# Shaping a minibinder for a Streptomyces anti-sigma factor antagonist

We begin with a 65-residue minibinder that lays its first and third helices against an anti-sigma factor antagonist from an unclassified Streptomyces. All structures and binding effects here are computed predictions, not experimental observations.

Target sequence: MTERLSPTASPTLVPLPEPCGHVYRRNGRTVVALRDEIDIATAALIAPALDGATSAGSPHVVVDLTEVSFLDCSGLTLLCRARRRALDRDGRFWLVCDCPRILRLLRAGRLHDLFRPVATPDDAFGGQEAPGPQDGGTGASGP

Starting binder: PSEEARRKIEQYRAFLRLLRDELGLDIAEAEEAIDEVESRWERGELGSAEAYRRLADIVRRVMAQ

On binder helix 1, Tyr12 rests against the target's Ile40, Asp72 and Cys73, while Gln11 reaches target Cys73 and Thr77. Binder Phe15 covers target Asp72, Cys73 and Leu105, and binder Leu18, Glu22 and Leu23 gather around target Ala108. The target's Ile40 also meets binder Lys8 and, from helix 3, Tyr52 and Leu55. Farther along helix 3, Ala56, Val59, Arg60 and Met63 face the target loops carrying Asp39 and Phe70.

Each round mutates the best binder so far, called the parent, and is compared with it.

## Near the target's Cys73 and Phe70

Problem 1. Binder Gln11 touches target Cys73 and hydrogen-bonds to target Thr77, while binder Leu19 only grazes target Leu105. What do Gln11Asn and Leu19Met do together?

Solution. The variant ranks about level with the parent, which is kept. Asn11 loses the hydrogen bond and most of its contact with Cys73, while Met19 settles against Leu105. A loss and a gain may be cancelling.

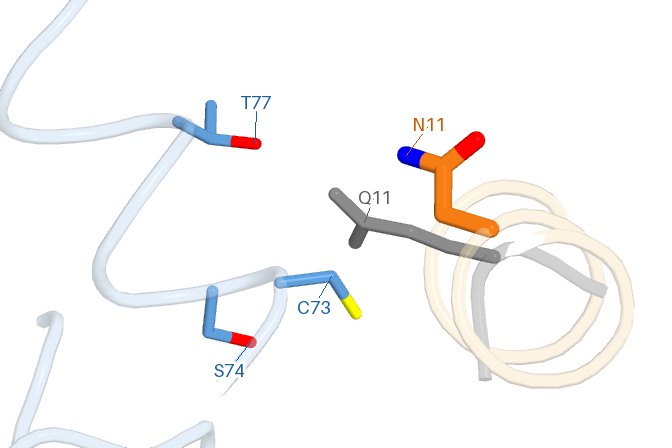
Gln11Asn, with the old side chain in gray, the new one in orange, and target Cys73, Ser74 and Thr77 in blue. Dashes in these pictures mark polar contacts in a single prediction; the text follows the consensus of the predictions, so the two can differ.

Problem 2. Binder Met63 lies against target Phe70, and its backbone hydrogen-bonds to target Arg101. How does Met63Val fare?

Solution. Predicted binding is weaker. The variant cannot be placed reliably, so its contacts are unknown, but a short, branched valine may lack the reach this position needs.

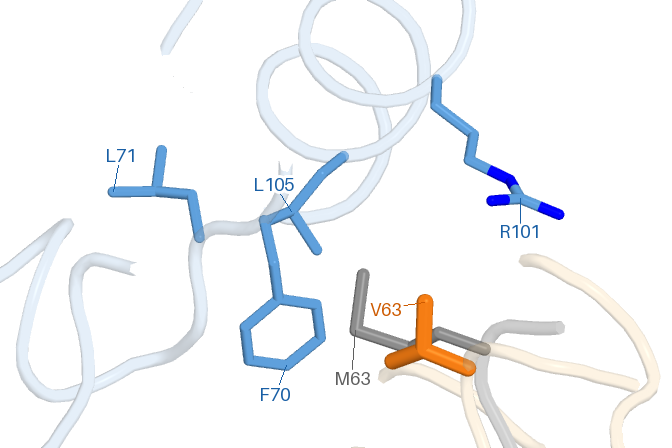
Met63Val beside target Phe70, Leu71, Arg101 and Leu105.

## Opposite the target's Asp39

Problem 3. The methyl group of binder Ala56 sits against target Asp39. What follows from Ala56Gln?

Solution. Predicted affinity falls sharply, and no dependable pose emerges. Glutamine can in principle hydrogen-bond to aspartate, but it probably has too little room here.

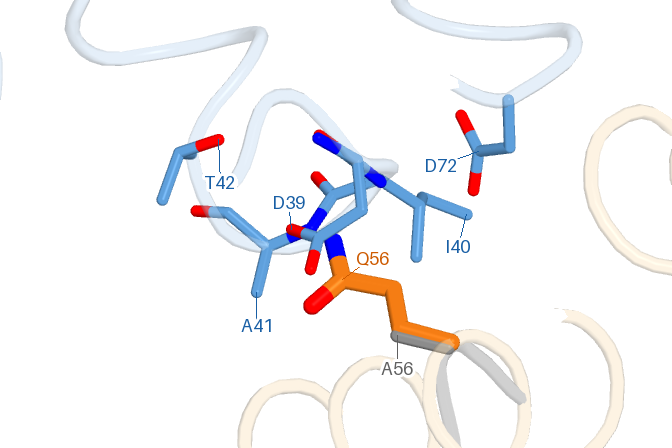
Ala56Gln laid onto the parent's pose, near target Asp39, Ile40 and Asp72.

Problem 4. Ala56Met replaces that same methyl beside target Asp39 with a flexible, nonpolar chain. Where does it rank?

Solution. It ranks far lower than the parent, again with an uncertain placement. Since polar and nonpolar replacements both suffer, size is the likely cause: alanine seems to let helix 3 approach the loop closely.

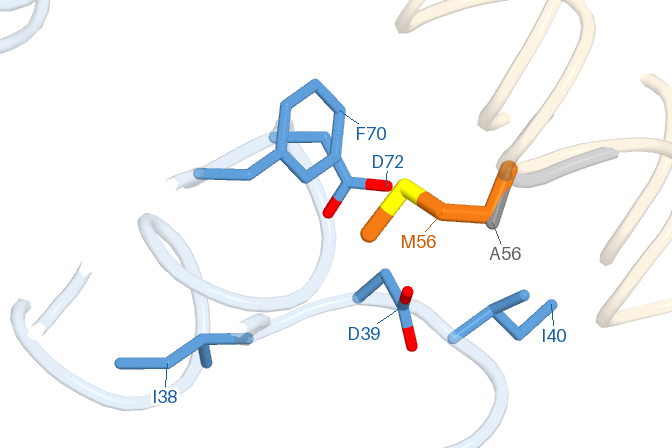
Ala56Met superimposed on the parent's pose, with target Asp39, Ile40 and Phe70.

## Around the target's Ile40 and Phe70

Problem 5. Binder Gln11 meets the target's Cys73 and Thr77, and binder Tyr52 leans on target Ile40. What should we expect from Gln11His with Tyr52Leu?

Solution. The pair scores below the parent and leaves the binding geometry unresolved. Histidine may miss the hydrogen bond to Thr77, or leucine may cover Ile40 less well; we cannot separate the two.

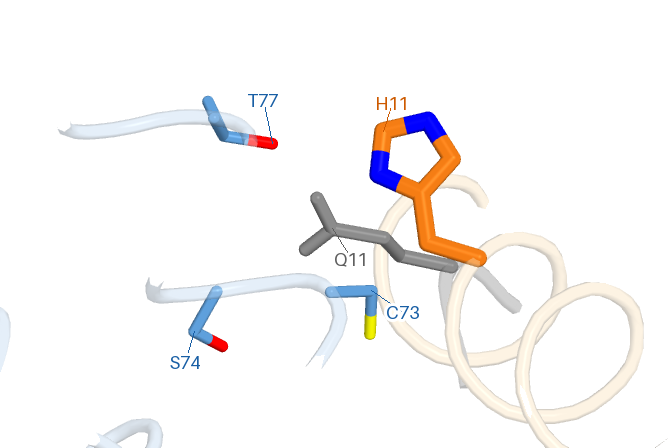
Gln11His with target Cys73, Ser74 and Thr77.

Problem 6. Return to binder Met63, which touches target Phe70 and bonds through its backbone to target Arg101. What does Met63Phe do?

Solution. It is expected to reduce affinity. No trustworthy structure shows whether the two rings meet. A rigid ring may fit this spot less easily than a flexible chain.

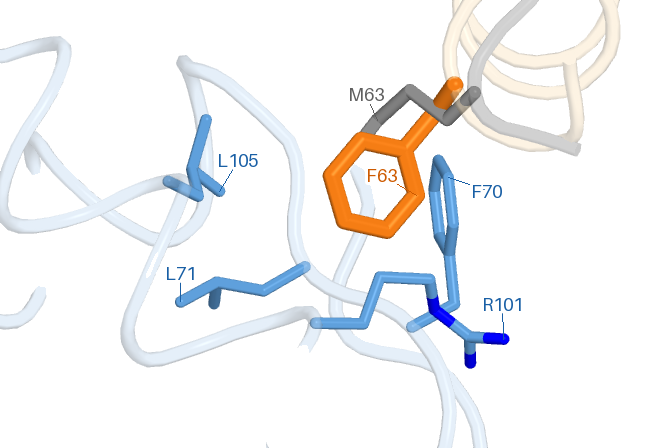
Met63Phe among target Phe70, Leu71, Arg101 and Leu105.

Problem 7. Tyr52Lys exchanges the binder's ring against target Ile40 for a long, positively charged chain. How does the prediction respond?

Solution. Predicted binding is much weaker, with no well-defined pose. Isoleucine offers only hydrocarbon, so lysine plausibly gives up a broad packing surface while bringing a charge that Ile40 cannot satisfy.

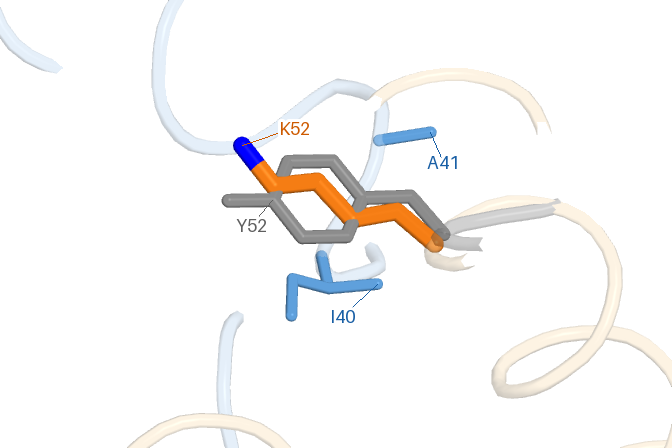
Tyr52Lys overlaid on the parent's pose, beside target Ile40 and Ala41.

Problem 8. Binder Lys8 also rests on target Ile40. What happens with Lys8Arg, which keeps the charge and changes the shape?

Solution. The design ranks lower, and its contacts cannot be assigned with confidence. Lysine may contribute through its slender hydrocarbon stem, with arginine's broad tip harder to accommodate.

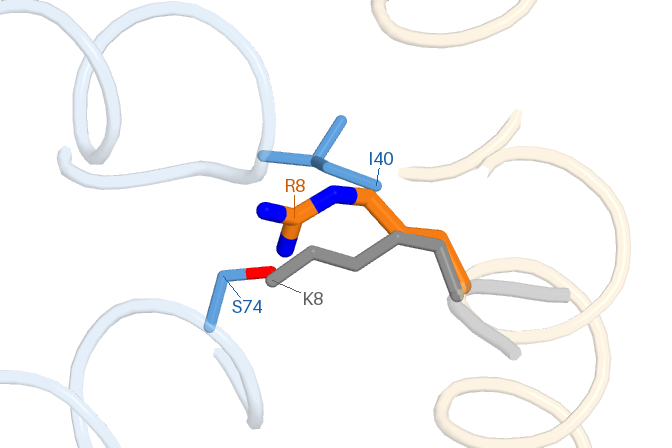
Lys8Arg near target Ile40 and Ser74.

Problem 9. Binder Arg60 forms a salt bridge with target Asp39 and lies along target Phe70. What is the effect of Arg60Glu?

Solution. Predicted affinity falls steeply. There is no reliable complex to inspect, but the likely explanation is that reversing the charge turns attraction to Asp39 into repulsion, with the target's Glu37 also nearby.

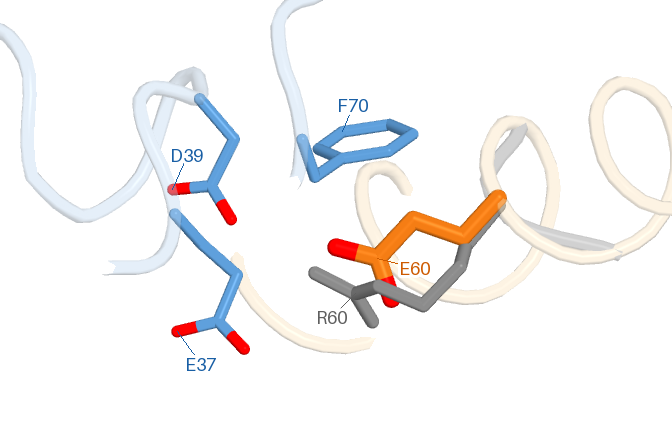
Arg60Glu placed on the parent's pose, with target Glu37, Asp39 and Phe70.

Problem 10. Binder Leu19 skims target Leu105, and binder Val59 contacts target Phe70. How do Leu19Phe and Val59Glu fare together?

Solution. They score far below the parent, without a settled binding arrangement. Glutamate near the target's Phe70 and acidic Asp72 is a reasonable suspect, although the larger ring at binder position 19 could also be responsible.

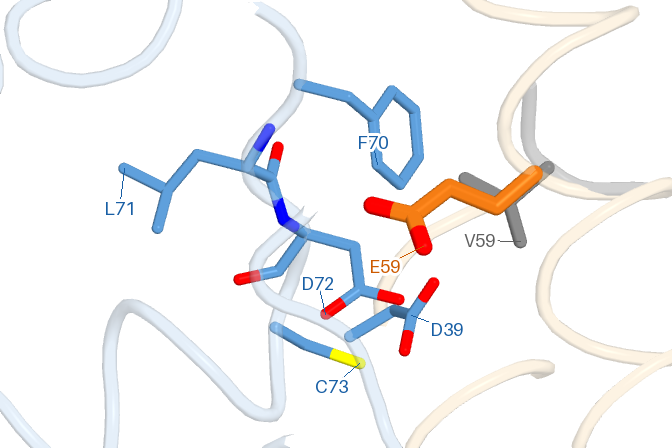
Val59Glu laid onto the parent's pose, near target Asp39, Phe70 and Asp72.

Problem 11. Tyr52Ala trims the binder's ring on target Ile40 to a methyl group. What comes of it?

Solution. The mutation is expected to reduce affinity greatly, and the pose becomes uncertain. Alanine adds no charge, so this round and Tyr52Lys together suggest that the tyrosine's own coverage of Ile40 matters.

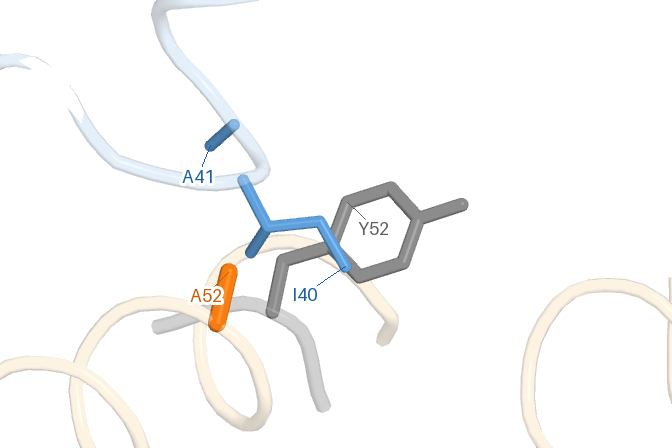
Tyr52Ala next to target Ile40 and Ala41.

## Toward the ends of the binder's helices

Problem 12. Binder Met63 offers target Phe70 a nonpolar side chain and target Arg101 a backbone hydrogen bond. What about Met63Gln, similar in length but ending in an amide?

Solution. Predicted binding is much stronger, and this variant becomes the parent. Gln63 still lies against Phe70 and now hydrogen-bonds to the backbone of target Leu71. Loops often leave backbone groups available, and glutamine appears to have the reach and polarity to use one, which methionine, valine and phenylalanine do not. The gain comes even though binder Tyr12 loses a hydrogen bond to the backbone of target Ile40.

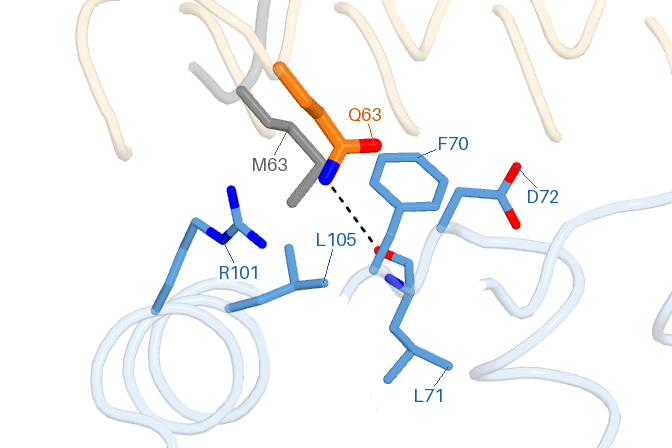
Met63Gln with target Phe70, Leu71, Asp72, Arg101 and Leu105.

Problem 13. In this parent, binder Glu22 touches target Ala108 and forms a salt bridge with target Arg110; binder Ser48 has no consistent target contact. Where do Glu22Lys and Ser48Ala take us?

Solution. Predicted affinity rises, and both mutations are carried forward. Lys22 keeps the Ala108 contact but loses the salt bridge, Ala48 finds no steady partner, and binder Tyr12 regains its bond to the target's Ile40 backbone. Contacts at the mutated sites do not explain the gain. Alanine may stabilize helix 3, but neither mutation can be credited alone.

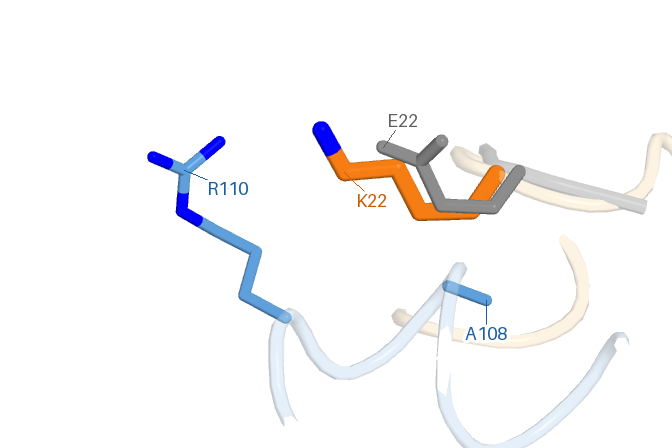
Glu22Lys beside target Ala108 and Arg110.

## Along the target loop from Phe70 to Asp72

Problem 14. Binder Arg60 now forms salt bridges with the target's Glu37 and Asp39 while touching its Phe70. How does Arg60Trp compare?

Solution. It ranks far lower. Trp60 keeps contact with Phe70, and binder Val59 moves in against that ring too, but the salt bridges disappear. Taken with Arg60Glu, this suggests that packing cannot replace a positive charge here.

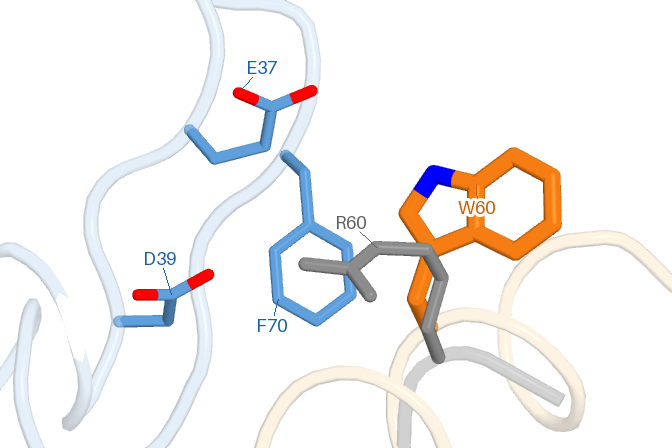
Arg60Trp facing target Glu37, Asp39 and Phe70.

Problem 15. Binder Lys8 contacts target Ile40, and binder Gln63 engages the target's Phe70 and Leu71 backbone. What happens when Lys8Met and Gln63Leu make both nonpolar?

Solution. Predicted binding is far weaker. Both new residues retain their packing partners, and binder Val59 gains contact with Phe70. However, the Leu71 hydrogen bond vanishes, as does the one from binder Tyr12 to the Ile40 backbone. Losing the amide is a plausible cause, though Lys8Met may share the blame.

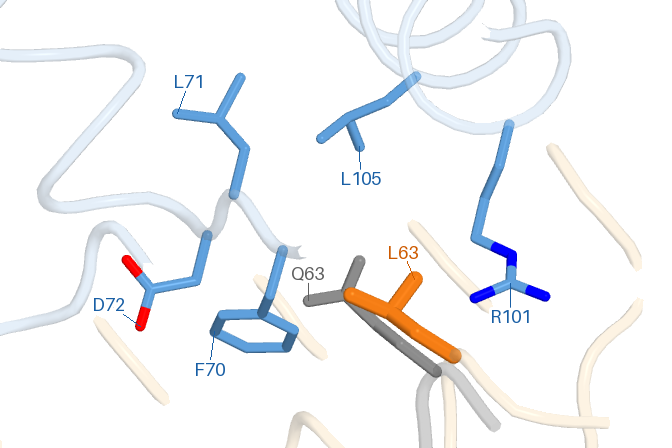
Gln63Leu near target Phe70, Leu71 and Arg101.

Problem 16. Binder Tyr12 nestles among the target's Ile40, Asp72 and Cys73, hydrogen-bonding to its Asp72, Ser74 and Ile40 backbone. Binder Leu19 just brushes target Leu105. What do Tyr12Trp and Leu19Tyr bring?

Solution. The pair scores far below the parent and yields no convincing pose. Tryptophan is bulkier and lacks tyrosine's hydroxyl, so it probably disrupts those hydrogen bonds. Yet, as in round 10, a ring at position 19 remains another possible cause.

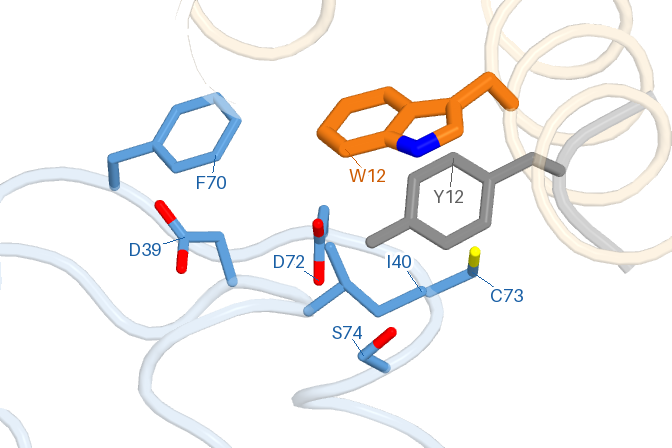
Tyr12Trp among target Ile40, Asp72, Cys73 and Ser74.

Problem 17. Binder Gln63 combines contact with target Phe70 and a hydrogen bond to the target's Leu71 backbone. Tyrosine can also pack and hydrogen-bond, so how does Gln63Tyr rank?

Solution. Predicted affinity falls a long way. Tyr63 contacts the target's Phe70 and Arg101 and bonds to the Arg101 backbone, while binder Val59 closes on Phe70. The Leu71 bond is gone, which suggests that the particular partner matters more than simply having a hydrogen bond.

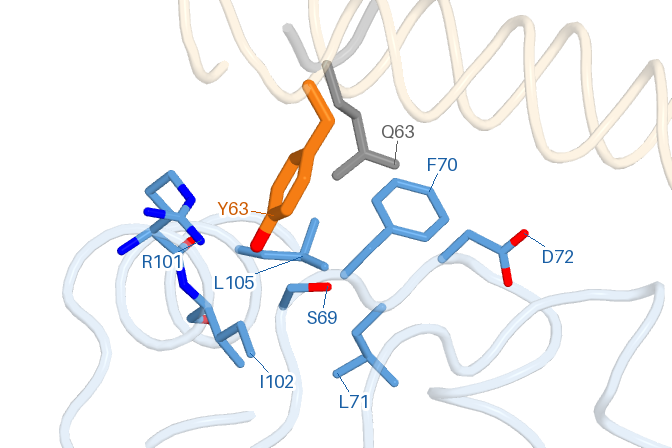
Gln63Tyr with target Phe70, Leu71, Arg101 and Leu105.

Problem 18. In the current parent, binder Val59 makes only glancing contact with the target's Phe70 and Asp72. What does Val59Ala do?

Solution. It is expected to enhance affinity, and it is kept. Ala59 only grazes Asp72, and binder Tyr12 again loses its bond to the target's Ile40 backbone, so the contacts offer no clear explanation. Alanine may favor the helix or ease crowding against the loop.

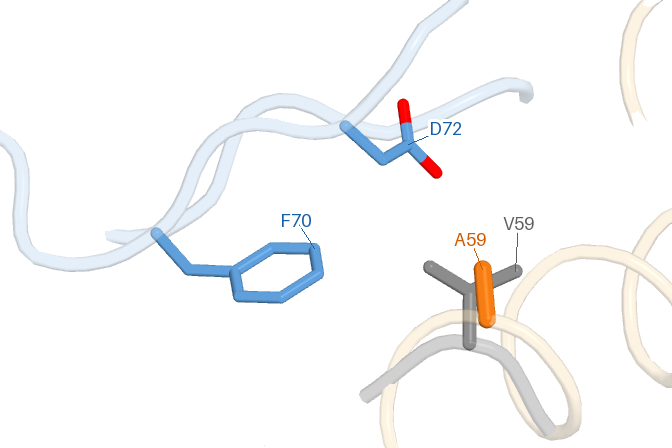
Val59Ala beside target Phe70 and Asp72.

## The whole interface

The best design carries Glu22Lys, Ser48Ala, Val59Ala and Met63Gln. It ranks far higher than the start, and its interface is predicted with confidence.

Final binder: PSEEARRKIEQYRAFLRLLRDKLGLDIAEAEEAIDEVESRWERGELGAAEAYRRLADIARRVQAQ

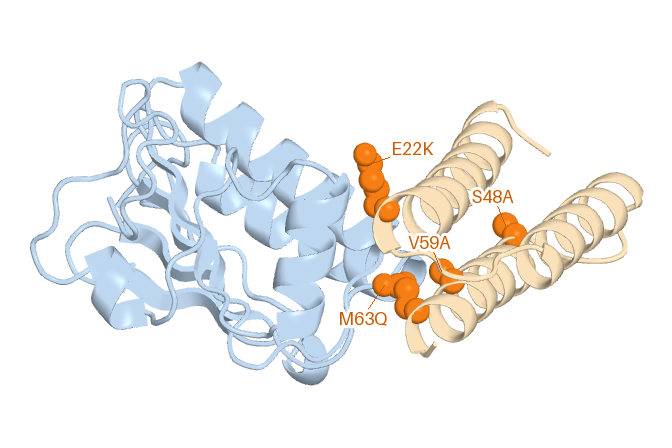
The final complex, with the target pale blue, the binder pale orange, and side chains that differ from the start as orange spheres.

What does this target want from a binder? On helix 3, the predictions favor side chains that combine packing with a specific polar interaction. Binder Arg60 lies on target Phe70 while pairing with the target's Glu37 and Asp39, and binder Gln63 touches the same ring while reaching the target's Leu71 backbone. They also favor tyrosine at binder position 52, covering target Ile40, and small alanines at 56 and 59.

On helix 1, the modelled interface retains Lys8, hydrogen bonds from Gln11 and Tyr12, and nonpolar packing from Phe15, Leu18 and Leu23. The evidence is thinner here, since only Lys8 is mutated alone and the nonpolar trio is never varied. Binder Lys22 and Ala48 are supported only as a pair, and Lys22 sits close to the like charge of target Arg110.

The predictions argue against enlarging binder position 56, removing the positive charge at 60, giving up the ring at 52, using arginine at 8, or putting a branched hydrocarbon or aromatic side chain at 63. Against these target loops, they favor small residues where space seems tight and long polar ones where a partner is within reach.